# Antibody variants against a putative snRNP Sm-like protein from Vulcanisaeta

Target (residues unprefixed): MPRCMEIVNEELQKSLNKVILVKLRNGTEIRGVLVGYDQHLNLLLTNTEEVNPKGGVKGGLMIIRGDTVLFISPATS

Starting Fv (heavy chain H:, light chain L:, each numbered sequentially): VH: EVQLVESGGGVVQPGRSLRLSCAASEFTDELYLDHWVRQAPGKGLEWVALISWDGSYKYYADSVKGRFTISRDNSKNTLYLQMNSLRAEDTAVYYCARYTSSGDVIYFGSNVWGQGTTVTVSS VL: EIVMTQSPAFMSATPGDKVNISCKASQDINTNVNWYQQKPGEAAIFIIQESSKRLPGISPRFSGSGYGTDFTLTINNIESEDAAYYFCLQYLNARFTFGGGTKVEIK

Predicted complex (target, then binder):
Amino acid sequence: MPRCMEIVNEELQKSLNKVILVKLRNGTEIRGVLVGYDQHLNLLLTNTEEVNPKGGVKGGLMIIRGDTVLFISPATS
Amino acid sequence: EVQLVESGGGVVQPGRSLRLSCAASEFTDELYLDHWVRQAPGKGLEWVALISWDGSYKYYADSVKGRFTISRDNSKNTLYLQMNSLRAEDTAVYYCARYTSSGDVIYFGSNVWGQGTTVTVSS
Amino acid sequence: EIVMTQSPAFMSATPGDKVNISCKASQDINTNVNWYQQKPGEAAIFIIQESSKRLPGISPRFSGSGYGTDFTLTINNIESEDAAYYFCLQYLNARFTFGGGTKVEIK
């Protein structure tokens, strides 16, 4: 557990101020610029958009609770 | 419902420093962003700075960057604004405000504002 | 920096009027606009989230609309208690900016 959290933190550190893709447990995918995170994978994103649209437009500054995150990946440039 | 109370305002000369505090009335396990916002006499609102729930990320308006520092002490449930190299144009009522996450997944939630504390910078 | 241009700066209304307040963003901000009400001597209160979502406890006389760059706060059937400053705020990114404010007076 601690070593896995260290690896995740290192990858999130590398992603600061870069576009990331976040897949949530409910199937929603969010793309946004990562500006903050904590050890529980709570995320602060800006310039967000929903990649797999299910409803109205969502965007801007967004906090994502870590317990809703399935995975986080760098956006392909 | 959380209440925010600012303190630390006063009258100071240009070039001096002042530290504002914002005490929150209750602890929460909700995620939030805290802000300082100011309003000069007879003017509109100006956003000053933002800090994340754990203090790890901070953002500043260009007008204060390099002079002001936002911080928090979560053991005291208190937000701070350290204001250095004060100028006459920093004269304003300073408010703290809290934005929280709401809902079960994601989006920018509701917020609450304090009553404000007045800072006057004059010779 | 994203500039929010708010108009009018001042208006006077009669009870029962419908009032529209405009904010125009200097770039496309989608629906990332909040609206606030600030009565004289008081802290601002949050009334509209995400361009159009009224907060709990806010009178249904208040509504918001807009997308992209043009946003409107509407007060239907205005009442004397609605006399206040109204501000829009954009939050597309972490550097928030406010509109210049609209002072609404009730005759």

All structures and binding effects here are predicted by computation, not measured.

## H:p.Leu31Phe and H:p.Tyr32Leu

Q: How do these CDR-H1 mutations compare with the starting baseline?

A: The variant is a poorer predicted binder. Originally H:Leu31 rests against target Asn42, Ile63 and Arg65, while H:Tyr32 grazes Ile63. The variant cannot be placed reliably, so its contacts are unknown, though a rigid ring may fit badly where leucine sits.

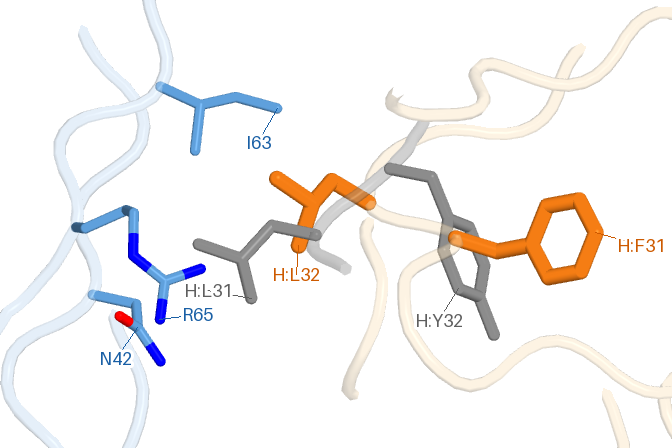
H:p.Leu31Phe and H:p.Tyr32Leu overlaid on the earlier pose near Asn42, Ile63 and Arg65, with old side chains gray, new ones orange and target residues blue. These views use one predicted model apiece and draw its polar contacts as dashes; only those that persist from model to model count as bonds in the text.

## H:p.Asp29Ser and H:p.Asp104His

Q: What does removing acids from CDR-H1 and CDR-H3 do?

A: Computed binding stays about level, and the baseline stands. H:Ser29 gives up a faint contact with target Arg65, and H:His104 lies against Thr68, which aspartate only brushes. H:Leu33 loses Ile63. Neither charge appears essential.

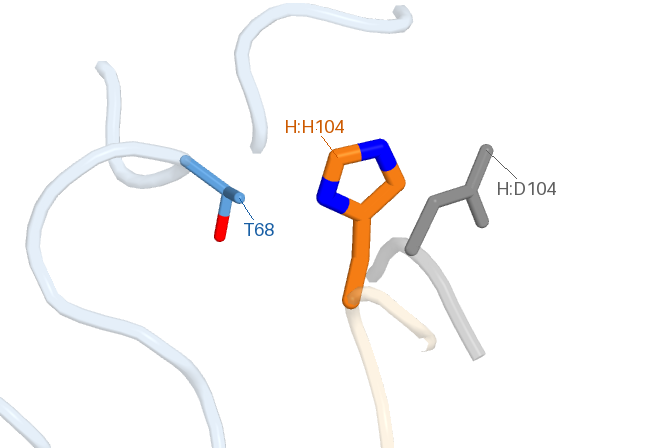
H:p.Asp104His beside target Thr68.

## H:p.Tyr57Lys and L:p.Tyr91Ile

Q: What follows from replacing tyrosines in CDR-H2 and CDR-L3?

A: Predicted binding hardly moves, so neither mutation is kept. H:Lys57 trades tyrosine's packing on target Val35 for a hydrogen bond to its backbone and contact with Gly36. L:Ile91 loses the backbone hydrogen bond to Leu61. Gain and loss may cancel.

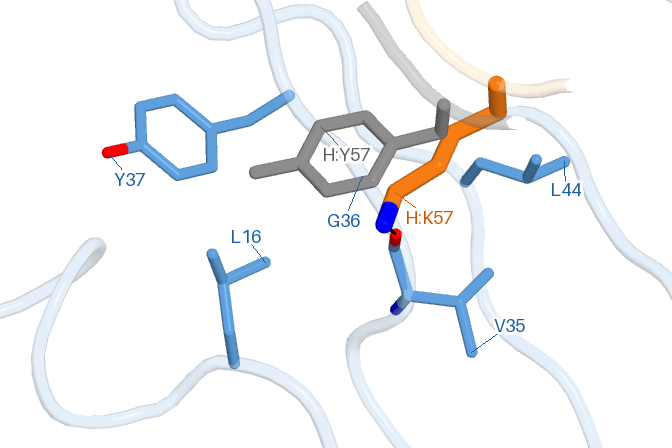
H:p.Tyr57Lys near target Val35, Gly36 and Tyr37.

## H:p.Leu33Phe and H:p.Val105Leu

Q: How do larger hydrophobic residues fare in CDR-H1 and CDR-H3?

A: Computed binding goes down, and the baseline stays. H:Phe33 meets target Leu44, Leu61 and Ile63 just as leucine does, and H:Leu105 keeps valine's contact with Leu24. The unchanged partners leave the decline unexplained.

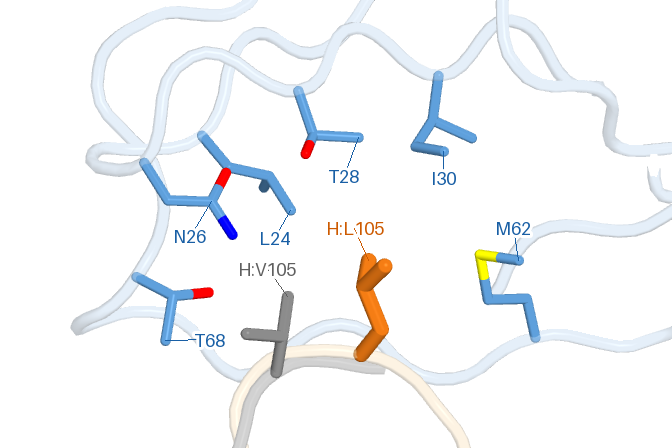
H:p.Val105Leu near target Leu24, Ile30 and Met62.

## H:p.Val105Ile and L:p.Phe96Leu

Q: What happens when CDR-H3 gains a little bulk and CDR-L3 loses a ring?

A: This is a better predicted binder and becomes the baseline. H:Ile105 still lies against target Leu24, adding a carbon while keeping valine's branching near the backbone. L:Leu96 only skims Leu61, where phenylalanine packs, and L:Glu50 gains contact with Lys58. Neither mutation can be credited alone.

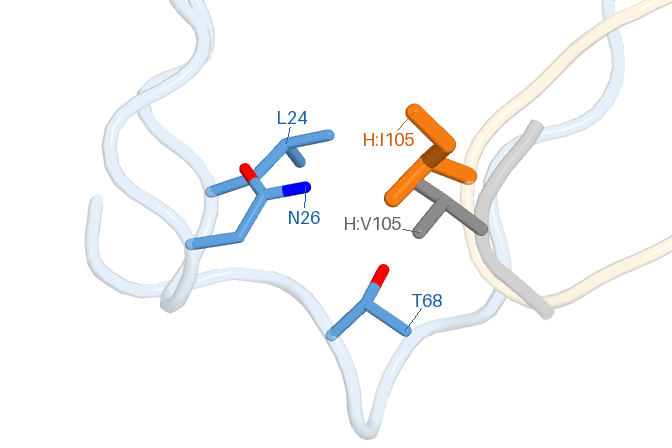
H:p.Val105Ile near target Leu24, Asn26 and Thr68.

## H:p.Leu33Phe and H:p.Ile105Leu

Q: How do these heavy-chain residues behave on the new baseline?

A: They make a poorer predicted binder and are dropped. H:Phe33 adds target Met62 to leucine's partners, and H:Leu105 reaches beyond Leu24 to Val57 and Ile64, while L:Asn93 loses Thr46. Touching more residues need not mean fitting better, though either mutation could be responsible.

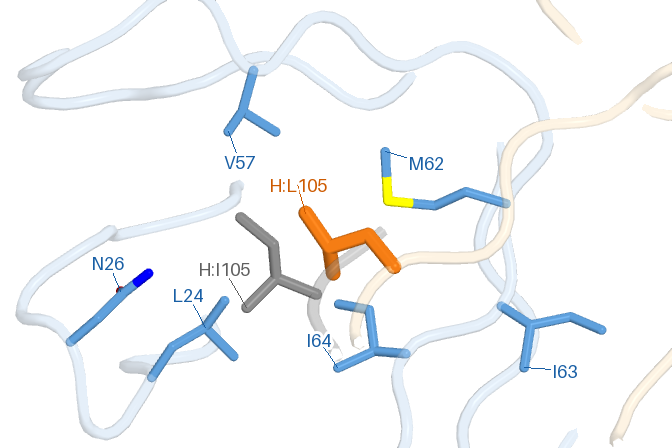
H:p.Ile105Leu near target Leu24, Val57 and Ile64.

## H:p.Asp104Asn and L:p.Leu96Lys

Q: What comes of neutralizing a CDR-H3 acid and adding charge to CDR-L3?

A: Computed binding drops, leaving the baseline in place. H:Asn104 keeps the contact with target Thr68, and L:Lys96 grazes Leu61 as leucine does. H:Tyr57 shifts from Gly36 to Leu44, and H:Tyr59 loses its packing and hydrogen bond at Val35. An unpaired charge beside hydrophobic Leu61 may be costly.

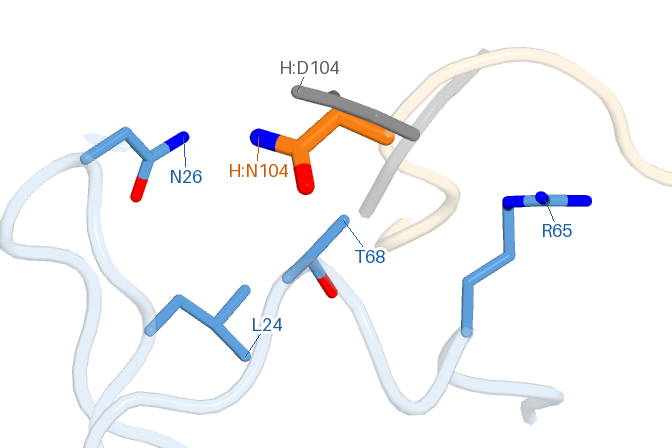
H:p.Asp104Asn near target Arg65 and Thr68.

## H:p.Ser110Met and L:p.Leu92Arg

Q: How does methionine in CDR-H3 fare with arginine in CDR-L3?

A: Computed binding goes up, and both mutations join the baseline. L:Arg92 keeps leucine's packing and backbone hydrogen bond with target Asn47 but loses the backbone bond to Leu61. It adds a hydrogen bond to the Thr48 backbone and a salt bridge with Glu49. Nearby, L:Asn32 bonds to the Gly59 backbone and L:Tyr91 settles against Gly60.

Arginine's long, positive side chain suits this acidic loop and plausibly explains the gain. H:Met110, like serine, has no lasting target contact, but could act indirectly.

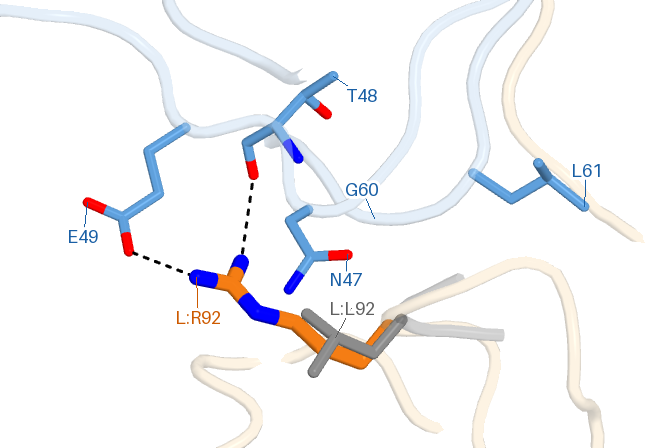
L:p.Leu92Arg near target Asn47, Thr48 and Glu49.

## H:p.Leu33Pro and H:p.Tyr57Pro

Q: What do prolines do in CDR-H1 and CDR-H2?

A: The variant is a far poorer predicted binder and is discarded. H:Pro33 keeps target Leu44 and Ile63 but loses Leu61, while H:Pro57 keeps Val35 but loses Leu44. H:Leu31 moves from Ile63 and Arg65 to Asp38, and H:Trp53 loses its hydrogen bond to Asp38. Proline's short reach and constrained backbone probably disturb these loops, outweighing a new salt bridge from H:Glu30 to Arg65.

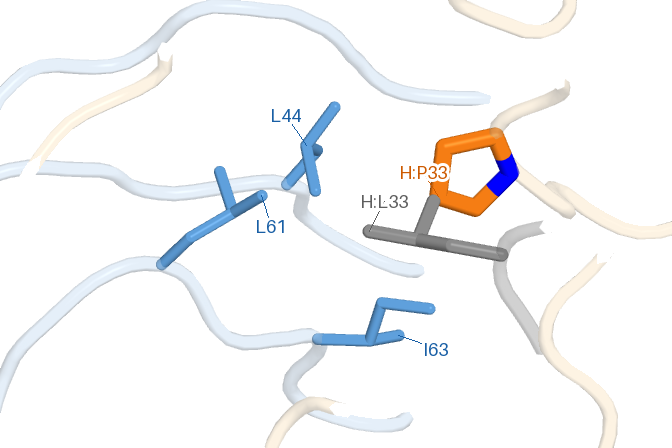
H:p.Leu33Pro near target Leu44, Leu61 and Ile63.

## H:p.Asp104Glu and L:p.Glu50Ala

Q: What if a CDR-H3 acid lengthens and a CDR-L2 acid disappears?

A: Predicted binding is essentially unchanged, so the baseline holds. H:Glu104 loses aspartate's backbone hydrogen bond to target Arg65 and its contact with Thr68. L:Ala50 gives up faint contacts with Val57 and Lys58. H:Ile105 also leaves Leu24 and Met62, and H:Ile106 loses its backbone bond to Ile63, suggesting that this stretch of CDR-H3 contributes less than its contacts imply.

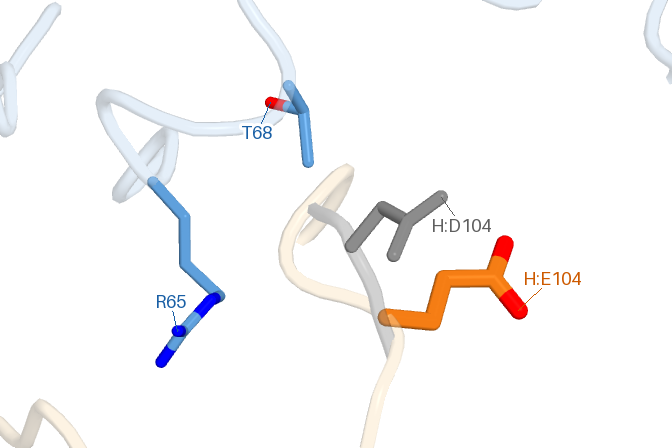
H:p.Asp104Glu near target Arg65 and Thr68.

## H:p.Leu31His and L:p.Asn93Tyr

Q: How do polar rings fare in CDR-H1 and CDR-L3?

A: Computed binding goes down sharply, and neither is kept. H:His31 touches and hydrogen-bonds to target Asn42 but loses leucine's packing on Ile63 and Arg65. L:Tyr93 lies against Asn47, where asparagine brushes Thr46, Asn47 and Leu61, and L:Arg92 gains hydrogen bonds to Thr46 and Asn47. The added polar contacts probably cannot replace leucine's nonpolar fit, although tyrosine may share the blame.

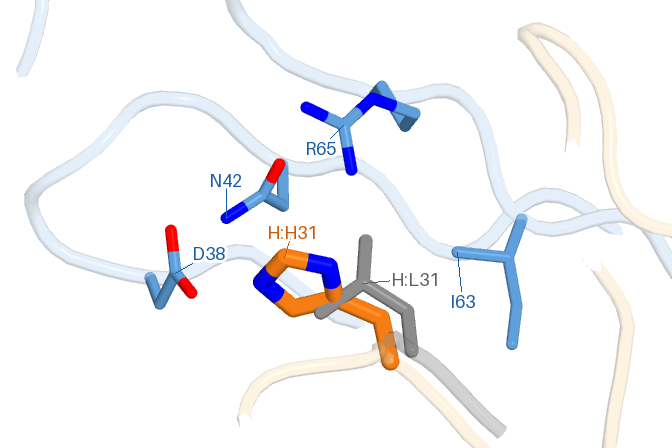
H:p.Leu31His near target Asn42, Ile63 and Arg65.

## H:p.Tyr32Met and L:p.Leu96Phe

Q: What does methionine in CDR-H1 do alongside the original CDR-L3 phenylalanine?

A: The result is a poorer predicted binder, so the baseline remains. H:Met32 grazes target Ile63 as tyrosine does. L:Phe96 restores packing on Leu61, but L:Arg92 loses its salt bridge with Glu49. The ring may shift CDR-L3, though the loss of H:Tyr32 could also matter.

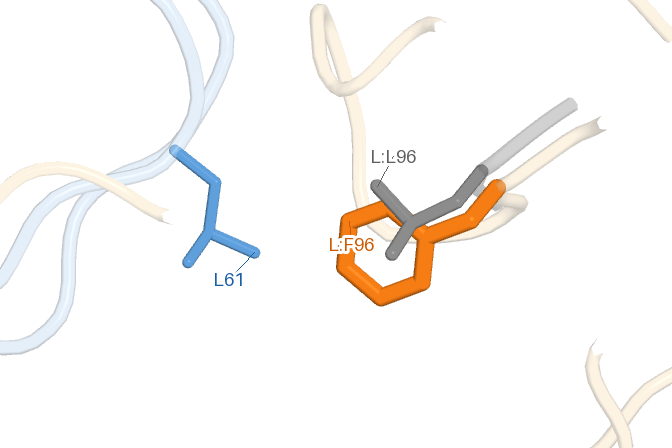
L:p.Leu96Phe beside target Leu61.

## H:p.Phe108Met and L:p.Asn32Gln

Q: What is the effect of more flexible side chains in CDR-H3 and CDR-L1?

A: Computed binding falls, and both mutations are set aside. H:Met108 keeps phenylalanine's contact with target Leu61 and adds Met62. L:Gln32 touches Gly59 and Gly60 but keeps only the Gly60 backbone hydrogen bond, whereas asparagine bonds to both. Glycine leaves its backbone accessible, and the shorter amide may match it better.

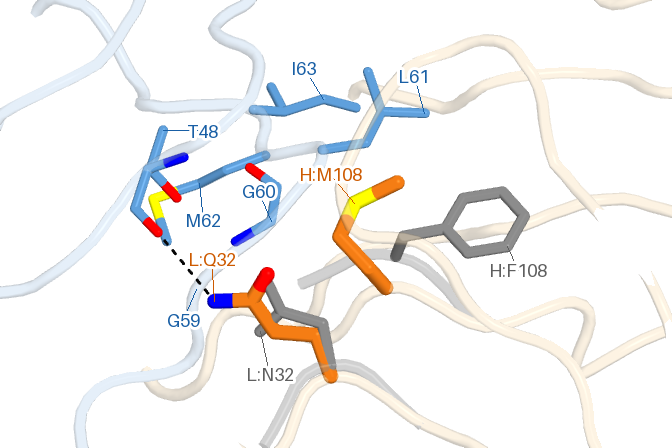
L:p.Asn32Gln and H:p.Phe108Met near target Gly59, Gly60, Leu61 and Met62.

## H:p.Ile105Arg and H:p.Tyr107Trp

Q: How does CDR-H3 respond to arginine and tryptophan?

A: Computed binding is about the same, and the baseline is retained. Neither new residue holds a target contact, whereas H:Ile105 meets Leu24 and Met62, and H:Tyr107 meets Met62. H:Asp104 also leaves Thr68, and H:Ile106 loses its packing and backbone bond with Ile63. The contacts do not explain the steady outcome, but this segment again seems adaptable.

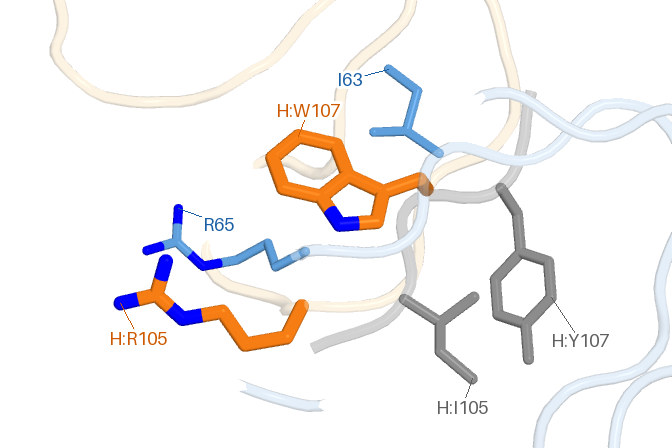
H:p.Ile105Arg and H:p.Tyr107Trp near target Ile63 and Arg65, with the old binder overlaid on the new pose.

## H:p.Ser56Asn and H:p.Asn111Asp

Q: What do these small polar substitutions in CDR-H2 and CDR-H3 achieve?

A: They give a better predicted binder, which becomes the baseline. H:Asn56 loses serine's faint contact with target Tyr37, and H:Asp111, like asparagine, has no lasting target contact. Direct contacts cannot account for the gain, which might reflect loop shape.

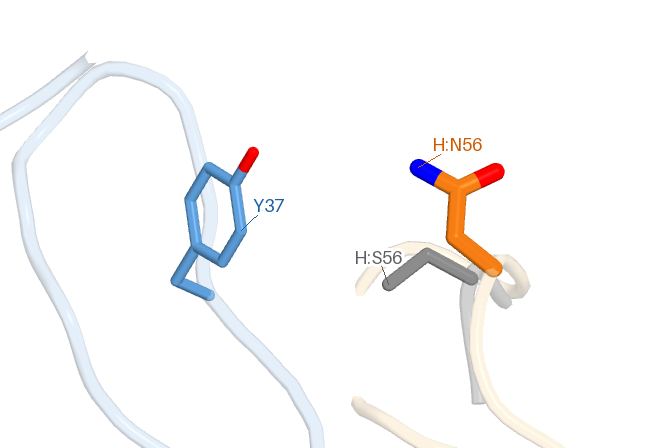
H:p.Ser56Asn near target Tyr37.

## What this target wants

The best design is this last variant, a far better predicted binder than the start, with a confidently modelled interface. It carries H:p.Ser56Asn, H:p.Val105Ile, H:p.Ser110Met, H:p.Asn111Asp, L:p.Leu92Arg and L:p.Phe96Leu.

Final sequence: VH: EVQLVESGGGVVQPGRSLRLSCAASEFTDELYLDHWVRQAPGKGLEWVALISWDGNYKYYADSVKGRFTISRDNSKNTLYLQMNSLRAEDTAVYYCARYTSSGDIIYFGMDVWGQGTTVTVSS VL: EIVMTQSPAFMSATPGDKVNISCKASQDINTNVNWYQQKPGEAAIFIIQESSKRLPGISPRFSGSGYGTDFTLTINNIESEDAAYYFCLQYRNARLTFGGGTKVEIK

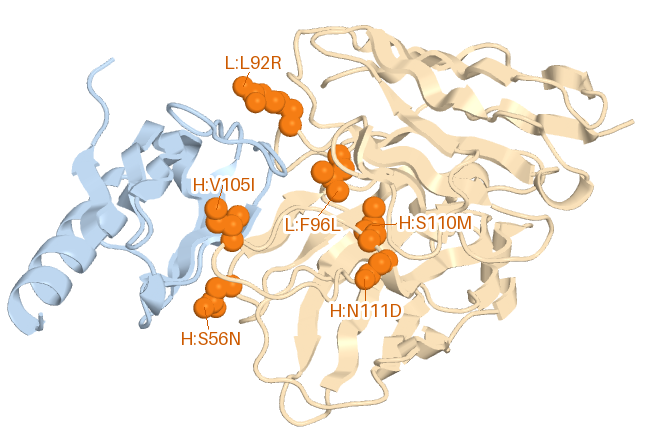
The final complex, with the target pale blue, the binder pale orange and mutated side chains as orange spheres.

The predictions favor nonpolar cover over target Leu44, Leu61 and Ile63, supplied by H:Leu31, H:Leu33, H:Trp53 and H:Phe108. Around that patch they favor polar partners: H:Trp53 for Asp38, H:Tyr57 and H:Tyr59 for the backbone at Tyr37 and Val35, a short amide at L:Asn32 for the Gly60 loop, and a long positive side chain at L:Arg92 for Glu49. H:Ile105 suits Leu24, although H:Asp104 through H:Tyr107 can lose contacts at little predicted cost.

Because mutations come in pairs, individual preferences remain inferences. The predictions disfavor variants with rings replacing H:Leu31 or H:Leu33, prolines replacing H:Leu33 and H:Tyr57, substitutes for H:Tyr32, leucine replacing H:Ile105, or lysine or phenylalanine replacing L:Leu96.